The surface this antibody Fv covers is mostly helical and belongs to a bacterial cyclic nucleotide-binding domain-containing protein. It brings together a stretch near the N-terminus, an acidic strand and a helix toward the C-terminus, mixing charged side chains with small nonpolar patches.

Target sequence: MAPSPETLAFLREVRLFAAFADADLLAVAELLRTRTLRRRQVLFREGDRGDEMFIVRRGTMLVSKEITGKVEQVLVRVEAGDFFGEMSLLDGSPRSASVQADTDATLLVLGRESLQVLTDHAPHAAAVFFYSMVQVFIERLRRSTLQVAEATRWGLEATGLDVDSR

Starting antibody: VH: QVQLQQSGAEVKKPGSSVKVSCKASGGTSSKYLFSWVRQAPGQGLEWMGGISPSSGTPNYAQKFQGRVTITADESTSTAYMELSSLRSEDTAVYYCAQSRTKIIRFDYWGKGTLVTVSS VL: SYVLTQPPSASGTPGQRVAISCSGSNSIMFFFVFHWYQQLPGAAPKLLIYSNSNRPSGVPDRFSGSNSGTSASLAISRLQSEDEADYYCAADQLSTYTAVFGGGTKVTVL

The predicted pose of the binder on its target:
């Protein structure tokens, strides 16, 4: 199904797709489906099987994990222009967190079958997509490494160990 | 539509620090990506760094890593840039700018804050 | 980090076409997203072209952008005296979430 002009305009403003040539962007956009959610509607729960990734077109999604004593901890808010759910899409692992709508939301959905179609029939667009995804993962890994270093330093200081010792 | 109001001009001595503020108003600008861009007299634009208010994690140009601290307060739609260990070559107009997307581009610009570093 | 190189100046007479190049120096990536900014004398910069070729509302259609490989070009057709300004390209680096400006090009209308 041909994507709307509004969908294409939105995708050009998403970091993941910012470097796409028109033909590559169209190839991906033709494979996206739209999903709407009402505020507080649960999209999926931690441990669910899943094979879709989601790009937030409008609204905000809450990512959370259950911690001790059935307490839910919100880990991150995913806003318009961001994406989530890609790990289950890419490697088939169960959902690593629960996701629900914080507001009314609109999502663009890429499923495993659609990703296969992209890879088989638009290999240049698939290459651009995976390369862009790798760049986002590099940024996320650098950020996570910094967060771990901060947490480790804080923990070592609390135990009396010097994190900067030579 | 989106307006960026920056704090006023400052005169500083070498070795000191300066903190410039930028308040965004209009639309959903409280969530937009902030950037700081400076321009020394007669020189070009230099991107210093930026921050998304929702993530709270700044990103800095390598040249300023270690001297610049960028923070944001989503509740007040305000970003701050602090530059330490000032030198005379830090004399510049400091612009704040916003992107209405997660792409680093500067859709909206403040009027700039002149910081003069002199003995 | 990579460097964006622009010619320091360009000139033309009213009605002519002027083009400004912007080239990346460290091009391990095949895809670049370029933005262009106009800075009139004494003013803050303003967004002129985004994502290689898109014009924001209010920017005249005589301004156009294009890209090829690791380089970009801004063209000003039907040059007018009010186009005399400094023009900057900029690029966004996805893997570090950082940006860089080119050195700027001063356009003179003769």
């Amino acid at each position: 199904m041909a994507p709307s002009p509004e969908t294409l305009a939105f995708l050009r403003e998403v970091r993941l797709f910012a470097a796409f040539a028109d033909a590559d962007l169209l190839a991906v956009a033709e494979l996206l489906r739209t999903r709407t959610l009402r505020r507080r509607q649960v999209l999926f729960r931690e441990g669910d099987r899943g094979d879709e990734m989601f790009i937030v077109r409008r609204g905000t999604m809450l990512v959370s994990k259950e911690i001790t004593g059935k307490v839910e901890q919100v880990l991150v808010r995913v806003e318009a222009g961001d994406f989530f759910g890609e790990m289950s899409l890419l490697d088939g692992s169960p959902r690593s967190a629960s996701v629900q709508a914080d507001t009314d939301a609109t999502l663009l959905v890429l499923g495993r079958e659609s990703l296969q179609v992209l890879t088989d029939h638009a290999p240049h667009a698939a290459a651009v997509f995976f390369y862009s995804m790798v760049q986002v993962f590099i940024e996320r890994l650098r950020r996570s490494t910094l967060q771990v270093a901060e947490a480790t330093r804080w923990g070592l200081e609390a135990t009396g160990l010097d994190v900067d010792s030579r | 539509q989106v307006q960026l109001q920056q704090s006023g001009a400052e005169v500083k001595k070498p070795g000191s620090s300066v903190k410039v503020s930028c308040k965004a108003s209009g639309g959903t600008s409280s969530k937009y990506l902030f950037s700081w861009v400076r321009q020394a007299p007669g020189q070009g634009l230099e991107w210093m760094g930026g921050i998304s208010p929702s993530s709270g994690t700044p990103n800095y140009a390598q040249k300023f890593q270690g001297r610049v601290t960028i923070t944001a307060d989503e509740s007040t739609s305000t970003a701050y840039m602090e530059l330490s260990s000032l030198r005379s070559e830090d004399t510049a107009v400091y612009y704040c700018a916003q992107s209405r997307t997660k792409i680093i581009r500067f859709d909206y610009w403040g009027k700039g804050t002149l910081v003069t570093v002199s003995s | 980090s990579y460097v964006l190189t622009q010619p320091p100046s360009a000139s033309g007479t009213p009605g002519q076409r002027v083009a400004i190049s912007c080239s990346g120096s460290n091009s391990i990536m095949f895809f670049f997203v370029f933005h262009w900014y106009q800075q009139l004398p004494g003013a803050a910069p303003k967004l002129l072209i985004y994502s290689n070729s898109n014009r924001p509302s209010g920017v005249p259609d005589r301004f156009s952008g294009s890209n090829s490989g690791t380089s970009a070009s801004l063209a000003i057709s039907r040059l007018q005296s009010e186009d005399e300004a400094d023009y900057y390209c900029a690029a966004d680096q996805l893997s570090t979430y950082t940006a860089v400006f080119g050195g700027g090009t001063k356009v003179t209308v003769l």

Antibody residues carry H: or L: for the heavy or light chain, target residues have no prefix, and numbering is sequential along each chain. At the start, CDR-H3 lies against Glu13 to Arg15, all three heavy-chain CDRs reach Glu79, and the light chain runs along the helix bearing Tyr131 and Gln135.

All structures and outcomes here come from computational prediction, not measurement. Each design is made from and compared with the baseline, the best design so far.

## Design 1: CDR-H3 and CDR-L3

H:R105T/L:Y97F is strongly disfavored by the calculation. In the baseline, H:Arg105 forms a salt bridge with Glu13, and L:Tyr97 rests against Arg15 and Glu139. Threonine cannot supply the charge, while phenylalanine keeps the ring but drops the hydroxyl. Either loss could matter, and the variant has no reliable modelled pose to inspect.

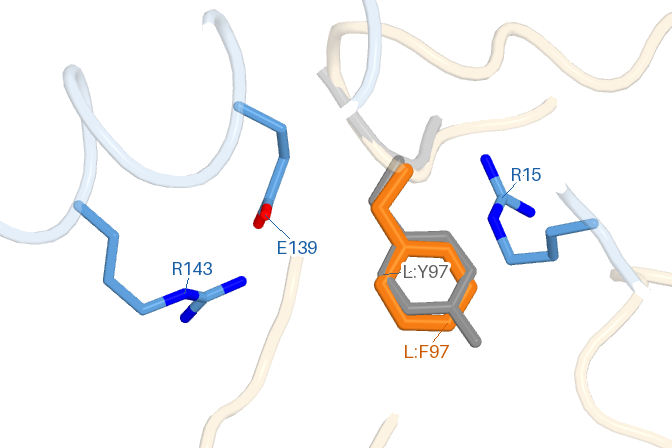
L:Y97F near Arg15, Glu139 and Arg143, with the old side chain in gray, the new one in orange and target residues in blue. Throughout, dashed lines are the polar contacts of just the one model drawn; only those that persist from model to model count as bonds in the text.

## Design 2: Two glutamines

With H:N59Q/L:S95Q, predicted binding is essentially unchanged, so the baseline stays. Either amide at H:59 only grazes Glu139 and Arg143. L:Gln95 still touches Gln135 but loses serine's Ile138 contact and hydrogen bonds to Gln135 and Arg142. A new contact between L:Leu94 and Ala18 may compensate, or those bonds may contribute little.

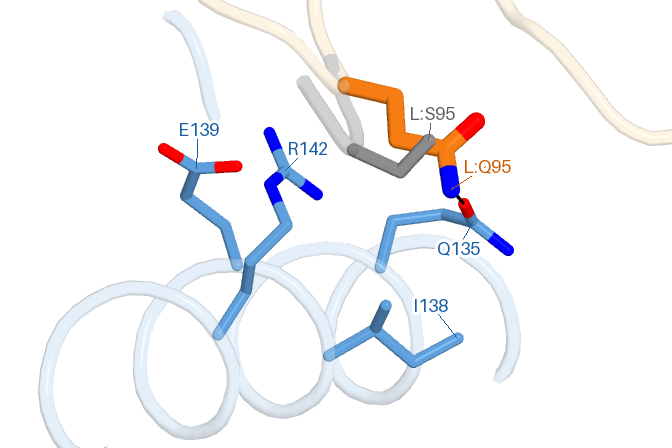
L:S95Q beside Gln135, Ile138, Glu139 and Arg142.

## Design 3: Tryptophan in CDR-L3

L:L94W comes out about level with the baseline. The larger ring keeps Arg15 and Gln135 and reaches Leu16 and Ser132, but the Val136 contact and a backbone hydrogen bond to Arg15 disappear. Elsewhere, new hydrogen bonds form to Glu13 and Arg142 while H:Lys102 loses its Glu79 salt bridge. Gains and losses plausibly cancel.

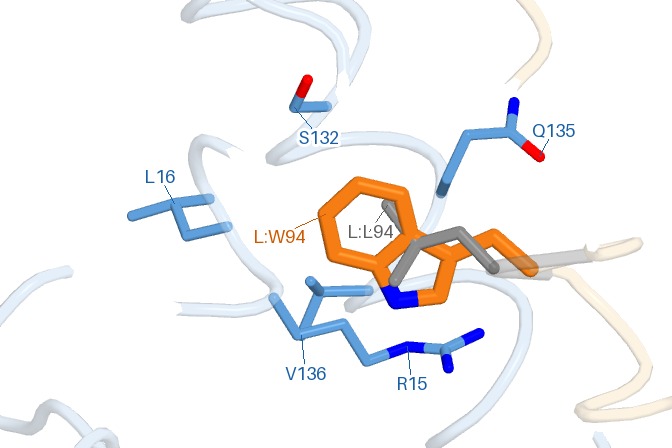
L:L94W among Arg15, Leu16, Ser132, Gln135 and Val136.

## Design 4: A framework tyrosine

The calculation is largely indifferent to L:Y50F. Both rings only brush Glu13, suggesting that the hydroxyl does little in this baseline. L:Phe31 also loses contact with Ala19, at no evident cost.

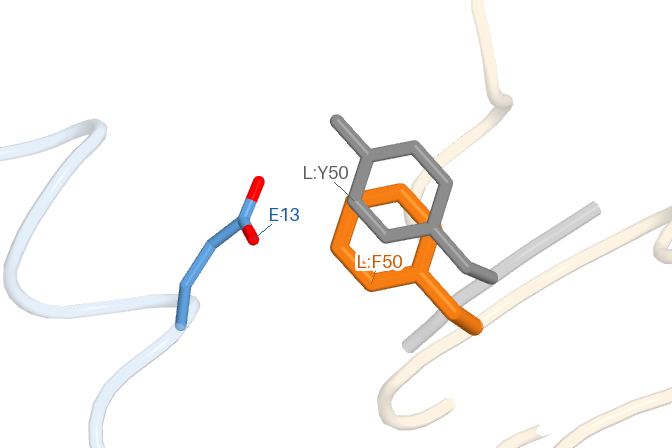
L:Y50F next to Glu13.

## Design 5: Two glycines

H:T57G/H:R100G leaves predicted binding about where it was. H:Thr57 in CDR-H2 leans on Arg143, which glycine hardly reaches, and the faint contact between H:Arg100 in CDR-H3 and Glu13 vanishes. Neither side chain appears to carry much of the interface here.

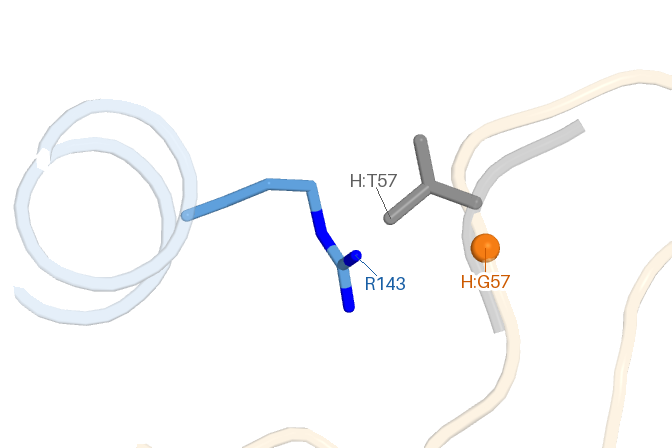
H:T57G next to Arg143.

## Design 6: Glutamine and glutamate

H:K102Q/L:Y97E falls far behind in the prediction, with no dependable placement on the target. Both original side chains lie against Arg15, and H:Lys102 in CDR-H3 pairs with Glu79. The edits remove that positive charge and put a negative one where tyrosine meets Glu139, a likely mismatch with these acidic neighbors.

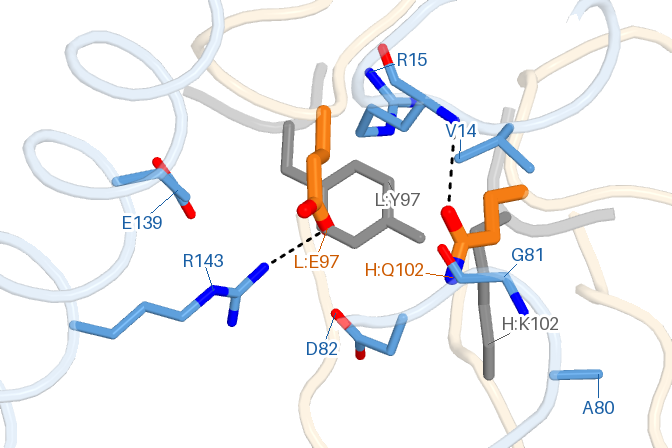
H:K102Q/L:Y97E with nearby target residues, including Arg15, Asp82, Glu139 and Arg143.

## Design 7: Tryptophan and aspartate

Predicted binding is sharply reduced by H:K102W/L:Y97D, and the pose is again uncertain. Tryptophan offers a broad packing surface but cannot replace the salt bridge to Glu79, and aspartate again substitutes an acid for the ring near Glu139. Because both positions change together, their shares of the loss are unknown.

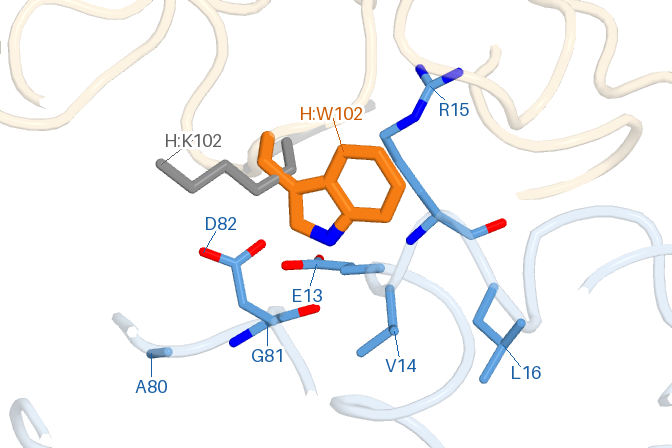
H:K102W laid onto the baseline pose, near Glu13, Arg15, Ala80 and Asp82.

## Design 8: Position 31 in both chains

H:K31S/L:F31I is favored by the calculation and becomes the baseline. In CDR-L1, phenylalanine touches Ala19, Val128 and Tyr131, whereas isoleucine settles against Tyr131 and Ser132. The smaller, branched side chain may fit this helix better.

In CDR-H1, serine gives up lysine's salt bridge to Glu79, and H:Lys102 also stops packing against Arg15. The contacts thus offer no clear account of the gain, and neither edit can take sole credit.

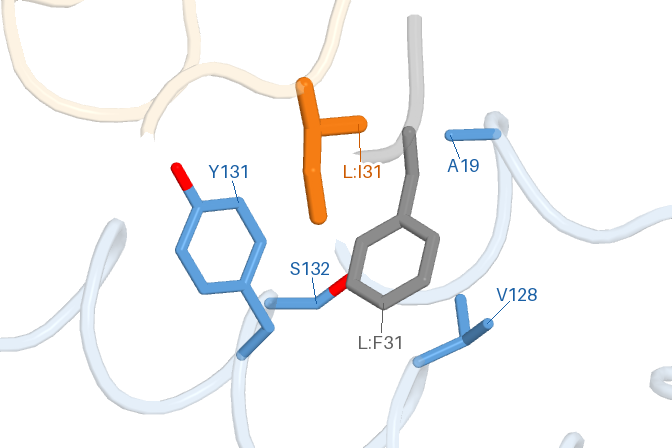
L:F31I near Ala19, Val128, Tyr131 and Ser132, with the old binder laid onto the new pose.

## Design 9: An isomer in CDR-L1

L:I31L makes no appreciable difference to the prediction, so isoleucine stays. Leucine, which branches farther from the backbone, keeps the Tyr131 contact but not Ser132. The position seems to accept either aliphatic shape.

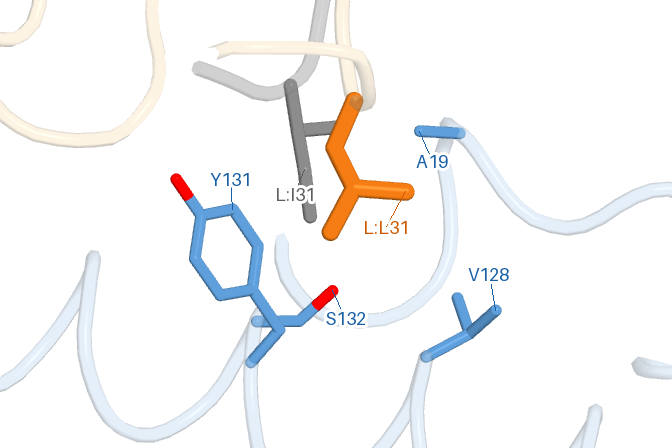
L:I31L among Ala19, Val128, Tyr131 and Ser132.

## Design 10: Valine in CDR-L1

L:F30V is neither favored nor disfavored. Phenylalanine only skims Tyr131, and valine does the same, so the aromatic ring appears dispensable.

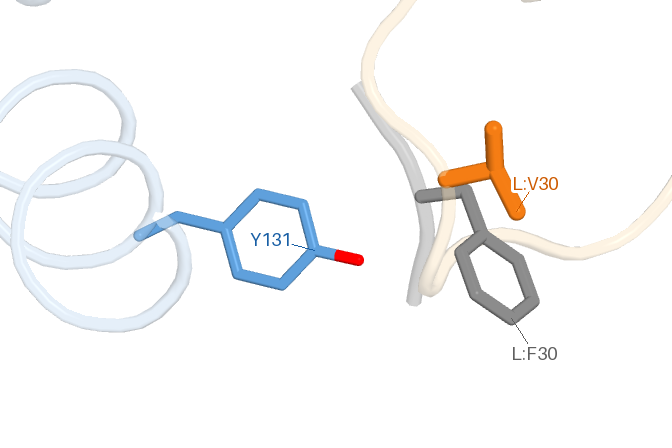
L:F30V beside Tyr131.

## Design 11: Moving a ring in CDR-L3

L:S95F/L:Y97S comes out behind in the prediction. L:Phe95 finds packing against Leu16, Ser132, Gln135 and Val136, but the hydrogen bonds from this position to Gln135, Glu139 and Arg142 are gone. L:Ser97 loses tyrosine's packing against Arg15 and Glu139, and L:Leu94 trades Ser132 and Gln135 for Ala18. The new contacts apparently fail to repay this rearrangement of the loop.

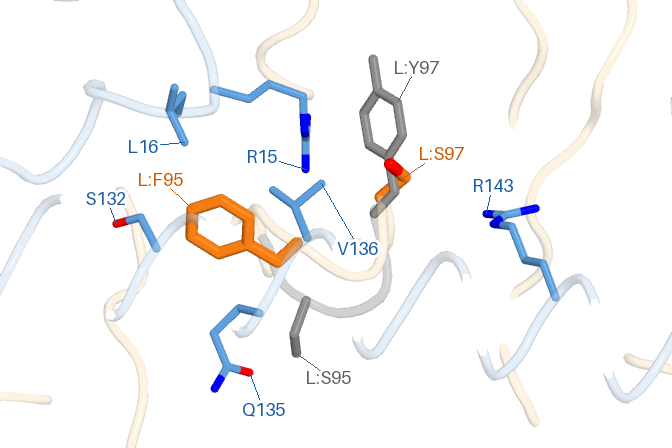
L:S95F/L:Y97S near Arg15, Leu16, Gln135 and Val136, with the old binder laid onto the new pose.

## Design 12: CDR-H2 and CDR-L3

The calculation heavily disfavors H:S54I/L:D92G and yields no trustworthy complex. In the baseline, H:Ser54 hydrogen-bonds to Glu79, which an isoleucine side chain cannot do. L:Asp92 has only marginal contact with Arg15 at this stage, but glycine removes a complementary charge and may loosen the loop. Either edit could be responsible.

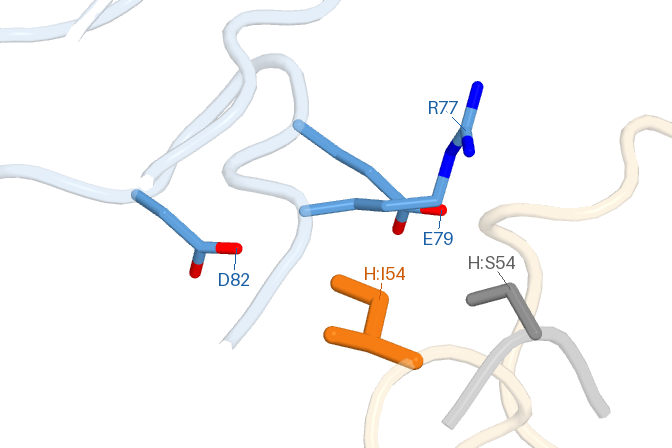
H:S54I laid onto the baseline pose, near Arg77, Glu79 and Asp82.

## Design 13: A CDR-L1 methionine

Predicted binding holds steady with L:M29L, and the edit is not kept. Leucine loses methionine's packing against Tyr131 but retains the backbone hydrogen bond to it. H:Glu74 also comes close to the like-charged Glu79, with no evident net penalty.

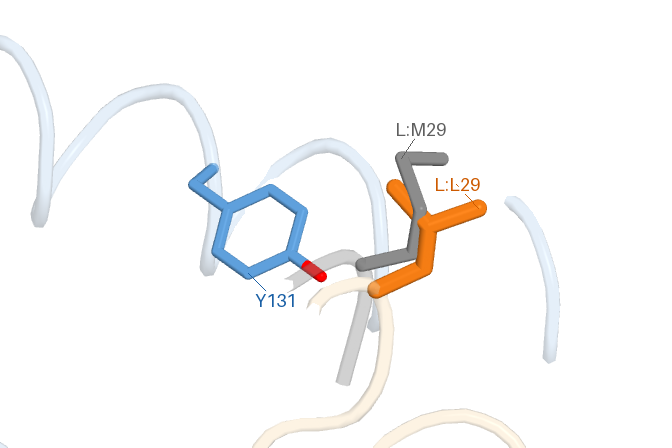
L:M29L beside Tyr131.

## Design 14: CDR-H2 and CDR-H3

H:S54L/H:I103E greatly reduces predicted binding, leaving the pose unresolved. H:Ile103 normally nestles against Glu13, Val14, Arg15 and Ala18, so glutamate would bring a charge into a close-packed spot beside another acid. Leucine at H:54, like isoleucine before it, lacks a hydroxyl for Glu79. Both are plausible causes.

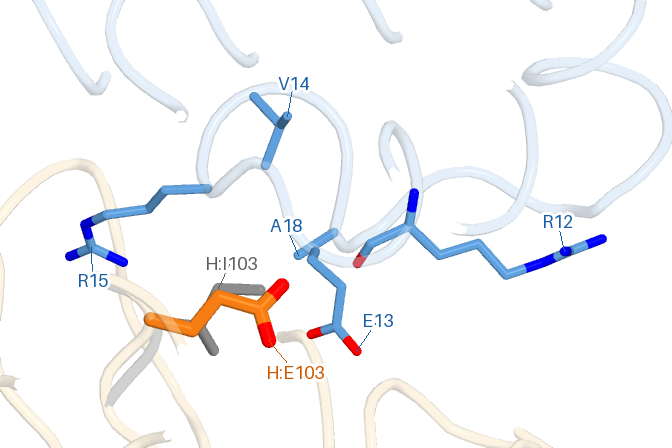
H:I103E laid onto the baseline pose, among Arg12, Glu13, Val14, Arg15 and Ala18.

## Design 15: Neighbors in CDR-H3

H:I104L/H:R105K comes out ahead in the prediction, and both edits are carried forward. Lysine preserves arginine's salt bridge to Glu13, and H:Leu104 lightly touches Arg15 where isoleucine has no consistent contact. L:Tyr50 now packs against Glu13 and hydrogen-bonds to it, although L:Leu94 loses its backbone hydrogen bond to Arg15. Together, these conservative edits may improve the fit around Glu13.

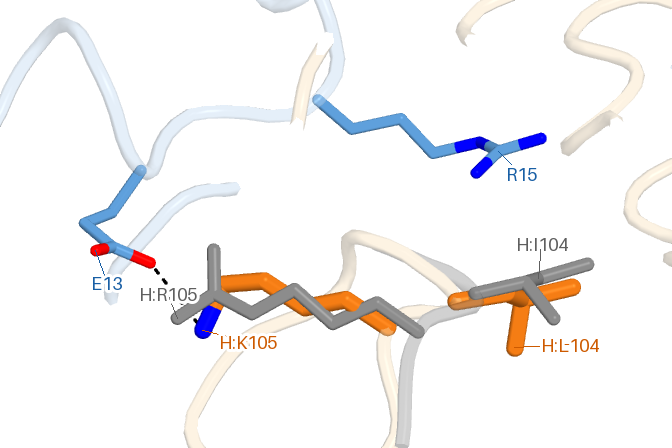
H:I104L/H:R105K beside Glu13 and Arg15.

## Design 16: Glycine in CDR-L1

Predicted binding is improved by L:F30G, which joins the baseline. Phenylalanine only grazes Tyr131 and Gln135, whereas glycine makes a backbone hydrogen bond to Tyr131. L:Leu94 also regains its bond to Arg15 and packs against Val136. Since valine makes no difference here on an earlier baseline, glycine's minimal size or backbone freedom may matter more than simply removing the ring.

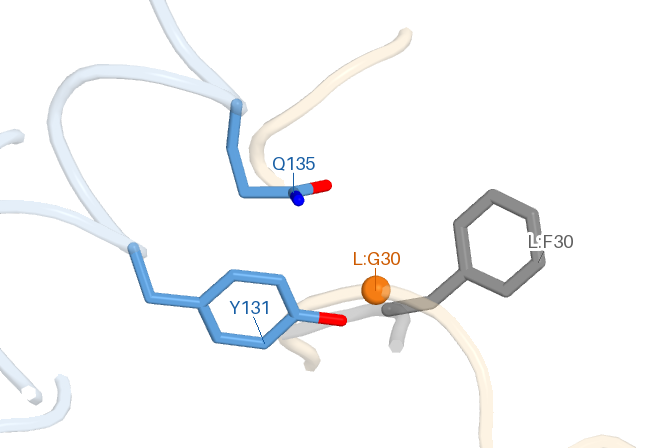
L:F30G near Tyr131 and Gln135.

## Design 17: Two phenylalanines

L:V33F/L:D92F lands far behind in the prediction and gives no credible bound arrangement. L:Val33 in CDR-L1 sits against Ala18 and Ala19, where a ring may be too bulky. L:Asp92 forms a salt bridge with Arg15 in this baseline, which phenylalanine cannot reproduce. Crowding and charge loss cannot be separated here.

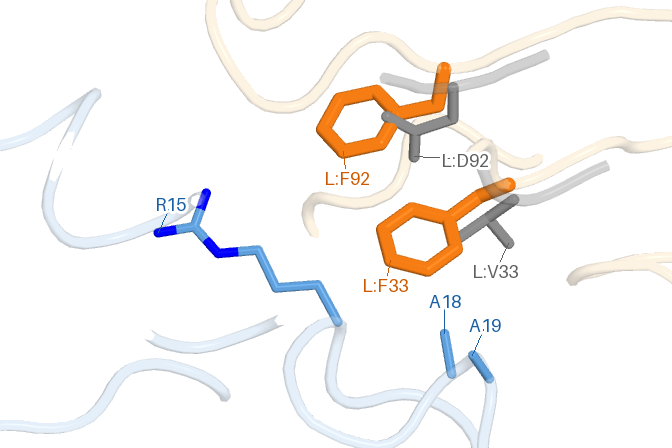
L:V33F/L:D92F near Arg15, Ala18 and Ala19.

## What the predictions favor

The best design overall is design 16, which carries H:K31S/H:I104L/H:R105K/L:F30G/L:F31I. It is far ahead of the starting antibody in the prediction, and its interface is modelled with confidence.

Final antibody: VH: QVQLQQSGAEVKKPGSSVKVSCKASGGTSSSYLFSWVRQAPGQGLEWMGGISPSSGTPNYAQKFQGRVTITADESTSTAYMELSSLRSEDTAVYYCAQSRTKILKFDYWGKGTLVTVSS VL: SYVLTQPPSASGTPGQRVAISCSGSNSIMGIFVFHWYQQLPGAAPKLLIYSNSNRPSGVPDRFSGSNSGTSASLAISRLQSEDEADYYCAADQLSTYTAVFGGGTKVTVL

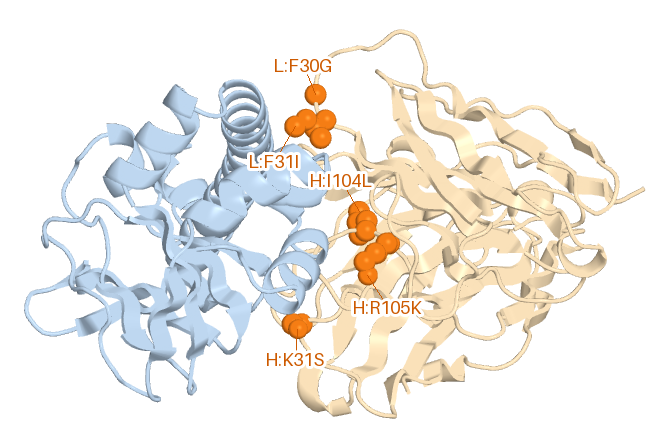
The whole final complex, with the target in pale blue, the binder in pale orange and side chains that differ from the start as orange spheres.

The predictions favor a binder that matches the target's charges locally: positive side chains at H:102 and H:105 for Glu79 and Glu13, an acid at L:92 for Arg15, and a small hydrogen-bond donor at H:54 for Glu79. Packing comes from aliphatic H:Ile103 and compact L:Val33 around Ala18, a hydrophobic residue at L:94, and L:Tyr97 against Arg15 and Glu139. Most of these preferences are inferred from paired edits, so their individual weights are uncertain.

Facing Tyr131, the calculation favors glycine at L:30, the only gain traced to a single edit, and accepts isoleucine or leucine at L:31. Not every salt bridge is needed, since the favored design does without the one from H:31.

The changes to avoid are those found in disfavored pairs: removing the charges at H:102, H:105 or L:92, placing acids at H:103 or L:97, otherwise replacing L:Tyr97, and putting bulky nonpolar side chains at H:54, L:33 or L:95.